User: My target is a bacterial methylated-DNA-[protein]-cysteine S-methyltransferase DNA binding domain-containing protein: MAPDRHQAIIDAIRDIPEGFVRTYGDVSPGAPRLSARLLATGQVPDGLPWWRVVRADGSLAVGEEQRQRLWAEGVPFKGNKVDLEIARIPHEP

My starting nanobody is: QLQLVESGGGLVQAGGSMRLSCAASRNIATYLIGWHRQAPGKQRELVAKIYEETTGYADSVKGRFTISRDNTKNTVYLQMNSLKVEDTAVYYCAAFKKRGSEAYWGQGTQVTVSS

Predicted starting complex, target first:
Amino acid sequence: MAPDRHQAIIDAIRDIPEGFVRTYGDVSPGAPRLSARLLATGQVPDGLPWWRVVRADGSLAVGEEQRQRLWAEGVPFKGNKVDLEIARIPHEP
Amino acid sequence: QLQLVESGGGLVQAGGSMRLSCAASRNIATYLIGWHRQAPGKQRELVAKIYEETTGYADSVKGRFTISRDNTKNTVYLQMNSLKVEDTAVYYCAAFKKRGSEAYWGQGTQVTVSS
Repeated sequence: MAPDRHQAIIDAIRDIPEGFVRTYGDVSPGAPRLSARLLATGQVPDGLPWWRVVRADGSLAVGEEQRQRLWAEGVPFKGNKVDLEIARIPHEP
Repeated sequence: QLQLVESGGGLVQAGGSMRLSCAASRNIATYLIGWHRQAPGKQRELVAKIYEETTGYADSVKGRFTISRDNTKNTVYLQMNSLKVEDTAVYYCAAFKKRGSEAYWGQGTQVTVSS
């Protein structure tokens, strides 16, 4: 993967404010599997707010730890899924 | 540096209305603005957001709360109608830039809903 594309994904994750989320597609437009792979393989800086990245339907890839972090930040849920209507921030280039 | 000051809180009877204001020290048209609330002993929760022309609300307040913005006054409002005792909390406004990690928070305004 080209370094500038990798850094763009990292920056889009870093920029997610507390209390909000982005989807894998939001942080990696046109290539949602790329952002998922980066997070799963740990190819990201320490301290990156990985828990603020969720699936397109609001479900959580990492499970209970991710849910607890989002809950502590005040992210609203509908059942097991993040309420994307309020918690998802707009996609920015 | 952006400063935010909330106002408009106080005591109100259940079923009543109240309007909160969040005055910003400079233009906020390009910020994502959220109203959050925190009751004693509970986690802070996002209740309303506005970015450009898009708004969103938590289910617990949808239909009762309305967020709006007046960019000429650098002010964001939260109109709260049909207030319930469970709406009692300190209400904070927060502003977030879409680029960068900077977040700005006000000091909060107390809303107390009595039965």

How does it sit on the target?

Expert: All structures and binding effects here are predictions; no binder has been made or tested. Numbering runs sequentially along each chain.

The binder's Leu32, Leu46 and Phe96 gather around target Phe20, while binder Lys49 hydrogen-bonds to the target backbone at Ile86 and Arg88. The framework adds salt bridges from Arg44, Asp59 and Lys62 to target Glu18, Lys78 and Glu85, respectively. This design is the baseline until a variant outranks it.

User: Pick the word for binding with tyrosine 57 to tryptophan: stronger or weaker?

Expert: Neither; it is predicted to be about equal. Both rings at this CDR2 position only graze target Ile86, so the extra bulk seems to add nothing. The baseline stays.

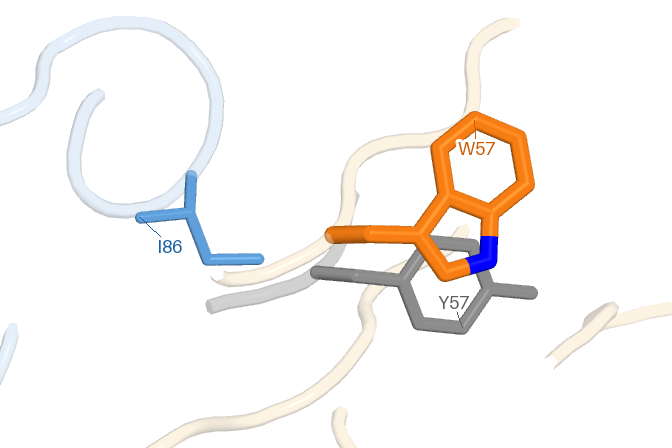
Tyrosine 57 to tryptophan beside target Ile86, with the old side chain gray, the new one orange and target residues blue. Only one of the repeated predictions is pictured each time, with dashes for its possible hydrogen bonds; the description keeps to bonds found in a majority of the models.

User: True or false: phenylalanine 96 to lysine strengthens binding.

Expert: False; predicted binding weakens. In CDR3, Phe96 rests against target Pro17 and Phe20, whereas the lysine variant has no reliably modelled placement. A charged side chain probably suits this nonpolar patch poorly, and Phe96 stays.

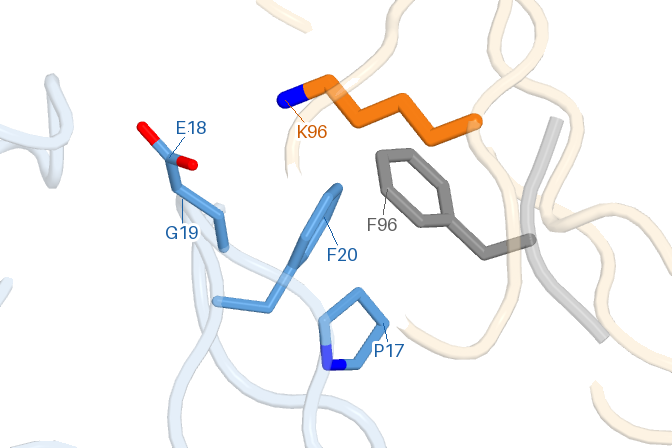
Phenylalanine 96 to lysine, with target Pro17 through Phe20.

User: Can I order arginine 99 to asparagine without worrying about losing binding?

Expert: Yes, binding is expected to hold steady. In CDR3, arginine skims target Asp15 and Pro93, and asparagine skims Asp15, Arg22 and His91. New framework contacts may offset a lost hydrogen bond from binder Gly100 to target Asp15. The baseline is unchanged.

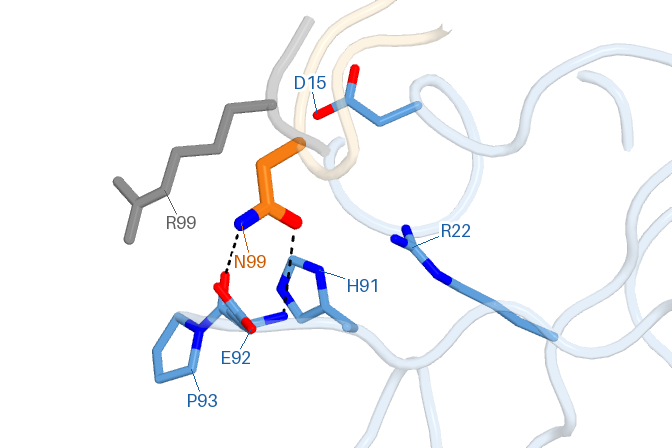
Arginine 99 to asparagine, with target Asp15, Arg22, His91 and Pro93.

User: Any binding benefit from lysine 98 to arginine?

Expert: No predicted benefit, and no harm. This CDR3 residue trades a hydrogen bond to the backbone of target Pro90 for packing and a salt bridge with target Glu92. The exchange looks even, so lysine stays.

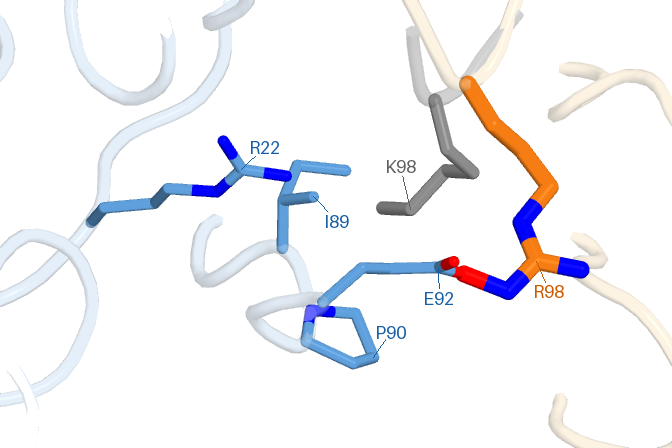
Lysine 98 to arginine, with target Pro90 and Glu92.

User: Weaker or stronger: the binder with lysine 49 to tryptophan?

Expert: Neither, as modelled. Tryptophan at this CDR2 position keeps the hydrogen bond to target Ile86, loses the one to Arg88, and lies against target Phe20 and Pro90. Its broad ring may make up for the missing bond. The edit is not kept.

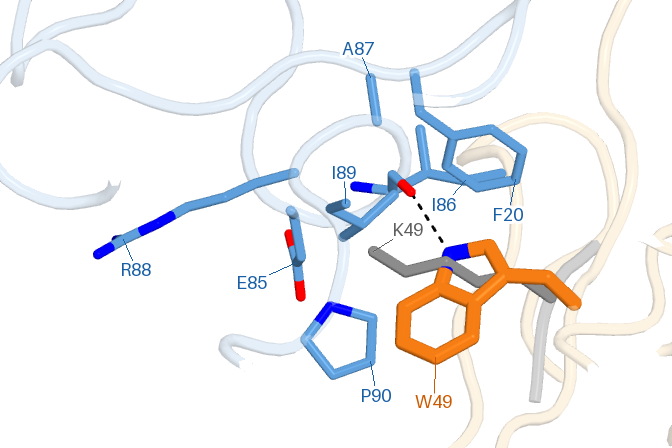
Lysine 49 to tryptophan, with target Phe20 and Glu85 through Pro90.

User: Should I prioritize glutamate 52 to tyrosine?

Expert: Yes; predicted binding rises. In CDR2, Glu52 sits near target Glu92, another negative charge. Tyrosine removes that likely repulsion and settles against target Pro93. Nearby, binder Tyr51 gains contact with target Glu92, and binder Lys49 with target Pro90 and the Glu85 backbone. This becomes the baseline.

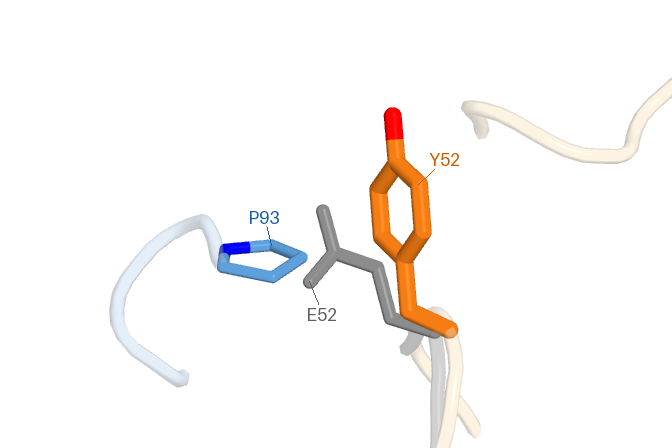
Glutamate 52 to tyrosine, with target Pro93.

User: Which word fits binding with lysine 98 to serine: stronger or weaker?

Expert: Neither; the prediction is about equal. Lysine touches target Ile89 and bonds to the Pro90 backbone, but lies near the target's positive Arg22. Serine instead hydrogen-bonds to target Glu92. Gains and losses apparently cancel, and the baseline stands.

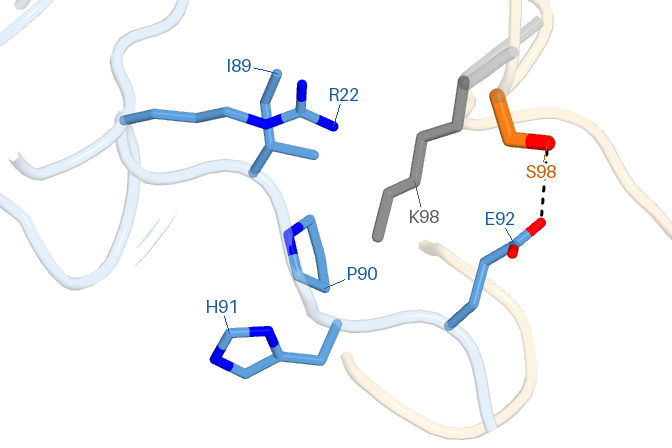
Lysine 98 to serine, with target Arg22, Ile89, Pro90 and Glu92.

User: True or false: phenylalanine 96 to tyrosine plus lysine 98 to phenylalanine strengthens binding.

Expert: False; computed binding is essentially unchanged. Tyr96 preserves the ring contacts with target Pro17 and Phe20. Phe98 lies against target Asp15 and Ile89, without lysine's bond to Pro90. Binder Lys49 loses some packing, and binder Leu46 loses its backbone hydrogen bond to target Gly74. Neither edit carries forward.

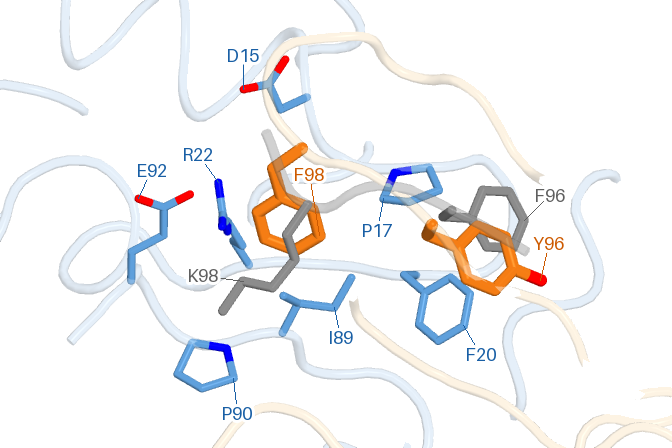
Phenylalanine 96 to tyrosine and lysine 98 to phenylalanine, with target Asp15, Pro17, Phe20 and Ile89.

User: Can I order tyrosine 52 to methionine without risking binding?

Expert: No, binding is expected to drop. Methionine loses tyrosine's contact with target Pro93 and finds no stable replacement, while binder Lys49 and Thr54 lose their packing against target Pro90. Since methionine is also uncharged, tyrosine's ring probably contributes something beyond charge removal. Tyr52 stays.

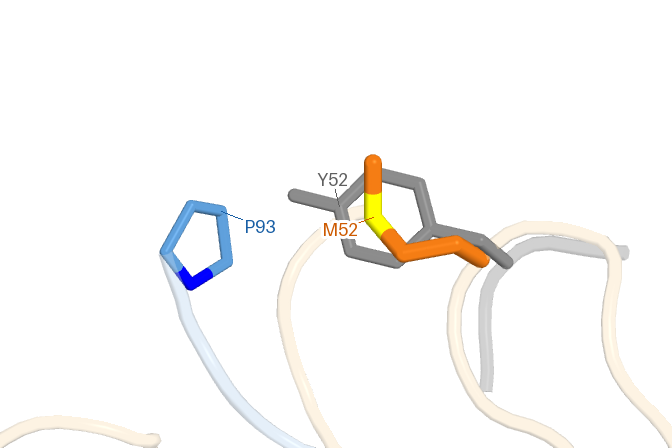
Tyrosine 52 to methionine, with target Pro93.

User: Any benefit from leucine 32 to valine together with phenylalanine 96 to leucine?

Expert: None; the pair is a predicted liability. In CDR1, Val32 still meets target Phe20 and Ile89, but Leu96 keeps target Pro17 and loses Phe20. Binder Leu46's backbone bond also goes. The missing ring is a plausible cause, though this trial cannot separate the edits. Both are dropped.

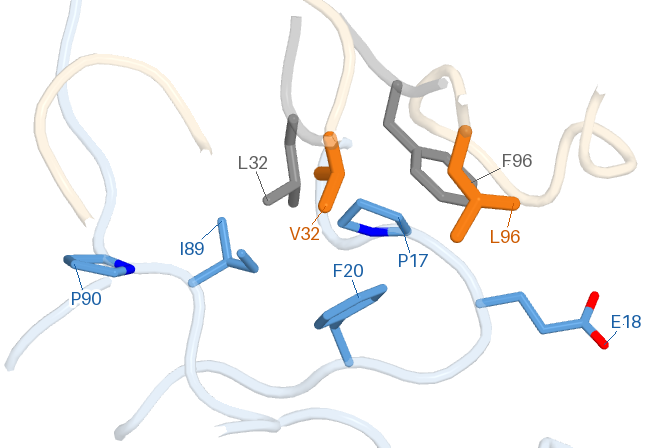
Leucine 32 to valine and phenylalanine 96 to leucine, with target Pro17, Phe20 and Ile89.

User: Weaker or stronger: the binder with glycine 100 to serine?

Expert: Stronger, by prediction. Glycine at this CDR3 position brushes target Asp15, and serine has no consistent contact at all. Binder Lys98 gains a salt bridge to target Glu92, so the effect may be indirect, perhaps through a less flexible loop. Ser100 joins the baseline.

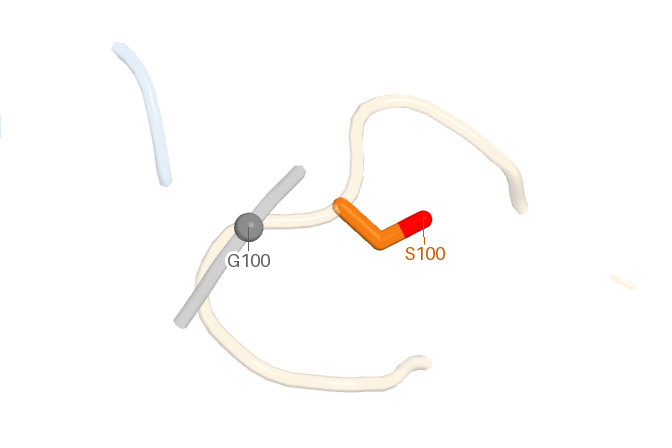
Glycine 100 to serine, with no target residue near enough to draw.

User: Should I prioritize glycine 56 to tryptophan?

Expert: No; predicted binding falls sharply. In CDR2, Gly56 lightly touches target Glu85 and Ile86, and the tryptophan variant cannot be placed with confidence. There may be no room for a large ring beside this target helix, or the binder may need glycine's flexibility. Gly56 stays.

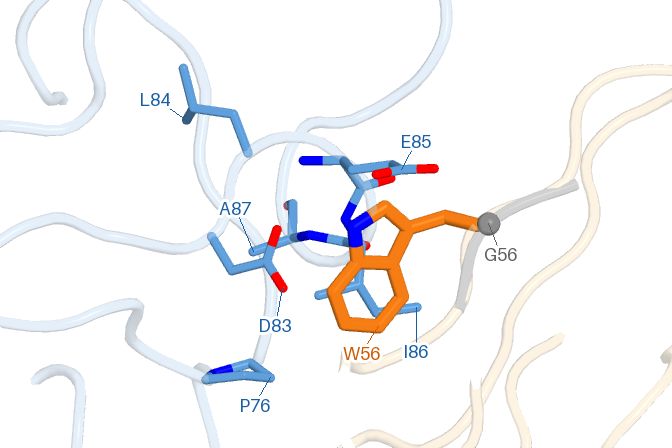
Glycine 56 to tryptophan, laid onto the earlier design's pose, with target Pro76 and Asp83 through Ala87.

User: Pick the word for binding with phenylalanine 96 to asparagine: stronger or weaker?

Expert: Weaker, by a large predicted margin. Asn96 keeps contact with target Pro17 but loses Phe20, and binder Leu46 loses its bond to target Gly74. A small polar side chain seems unable to cover this patch as a ring does. The baseline stands.

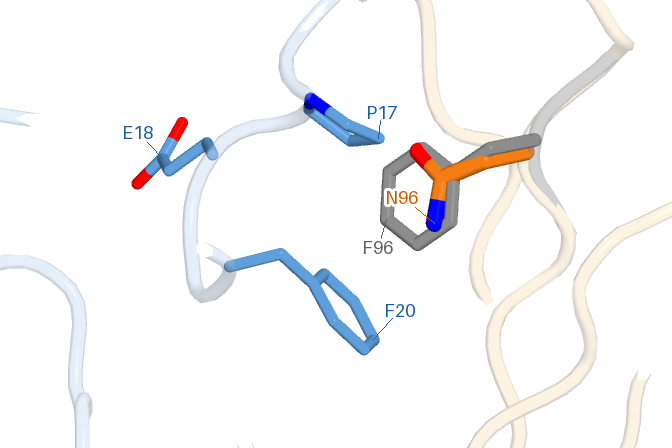
Phenylalanine 96 to asparagine, with target Pro17, Glu18 and Phe20.

User: True or false: tyrosine 57 to valine strengthens binding.

Expert: True, modelled binding improves greatly. Yet valine, like tyrosine, only grazes target Ile86. Binder Leu32 gains contact with target Pro17, and binder Lys62 no longer sits near the like-charged target Lys78, but these shifts do not clearly explain so large a gain. Val57 enters the baseline.

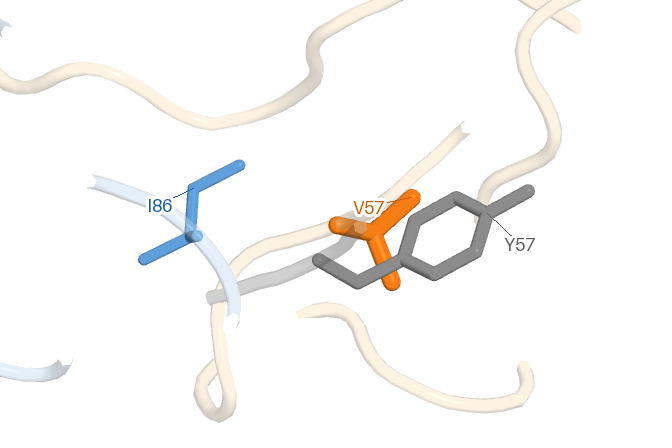
Tyrosine 57 to valine, with target Ile86.

User: Can I order lysine 49 to threonine plus arginine 99 to alanine without losing binding?

Expert: No, expect a steep drop in predicted binding. Lys49 hydrogen-bonds to the target backbone at Glu85, Ile86 and Arg88 and lies against Phe20, Ile86 and Pro90. The shorter threonine retains only Phe20. Ala99 loses the backbone hydrogen bond that Arg99 makes to target Asp15. The losses at 49 look more serious, but that edit is not isolated. Neither is kept.

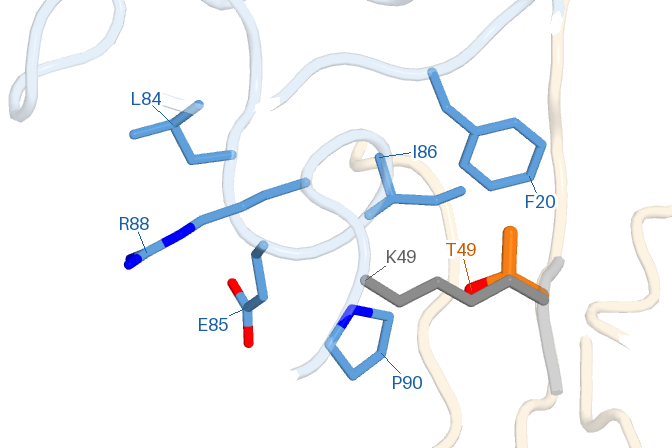
Lysine 49 to threonine, with target Phe20, Glu85, Ile86, Arg88 and Pro90.

User: Any binding benefit from lysine 98 to leucine with serine 100 to aspartate?

Expert: Yes, a predicted benefit. Leu98 gives up lysine's salt bridge to target Glu92 and nestles against the nonpolar target Pro17 and Ile89, while binder Arg99 takes over the bridge. Ser100 grazes target Asp15 in this baseline, and Asp100 has no lasting contact. Adding packing while preserving the charge pairing may explain the gain, though neither edit can be credited alone. Both carry forward.

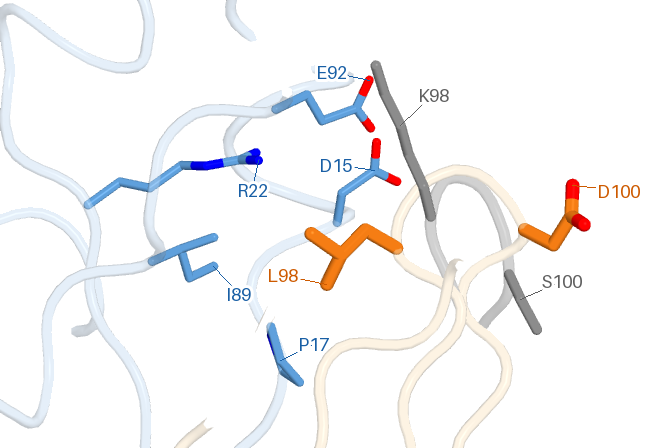
Lysine 98 to leucine and serine 100 to aspartate, with target Asp15, Pro17, Ile89 and Glu92.

User: Weaker or stronger: the binder with tyrosine 51 to serine?

Expert: Much weaker, as computed. In CDR2, Tyr51 lies against target Pro90 and Glu92 and hydrogen-bonds to the latter. Serine makes no stable contact, presumably because its hydroxyl cannot reach. The binder's Lys49 and Tyr52 lose contacts too, so Tyr51 stays.

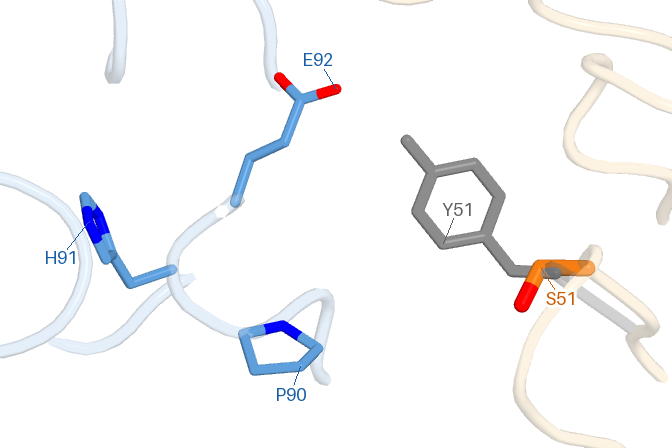
Tyrosine 51 to serine, with target Pro90, His91 and Glu92.

User: Which design ranks best overall?

Expert: The current baseline: QLQLVESGGGLVQAGGSMRLSCAASRNIATYLIGWHRQAPGKQRELVAKIYYETTGVADSVKGRFTISRDNTKNTVYLQMNSLKVEDTAVYYCAAFKLRDSEAYWGQGTQVTVSS

Relative to the start, it carries glutamate 52 to tyrosine, tyrosine 57 to valine, lysine 98 to leucine and glycine 100 to aspartate. Its predicted binding is far better, and its interface is modelled with confidence.

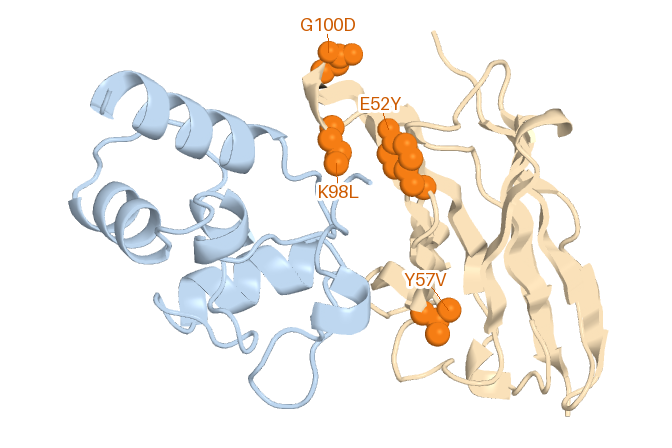
The whole final complex, with the target pale blue, the binder pale orange and side chains that differ from the start as orange spheres.

User: What does this target want from a binder?

Expert: The predictions favor nonpolar cover for the target's loop residues Pro17, Phe20 and Ile89, supplied by an aromatic ring at binder position 96 and leucines at 32, 46 and 98. They also favor tyrosines at 51 and 52 along the target's Pro90 to Pro93 stretch, and a long hydrogen-bond donor at 49, such as lysine or tryptophan, that reaches the target backbone. Binder Arg44, Lys62 and Arg99 pair with target glutamates.

Valine is favored over large rings at 57, for unclear reasons, while positions 98 to 100 tolerate varied side chains. The predictions argue against losing the ring at 51, 52 or 96, placing a negative charge near target Glu92, putting a bulky residue at 56 and, probably, shortening the side chain at 49.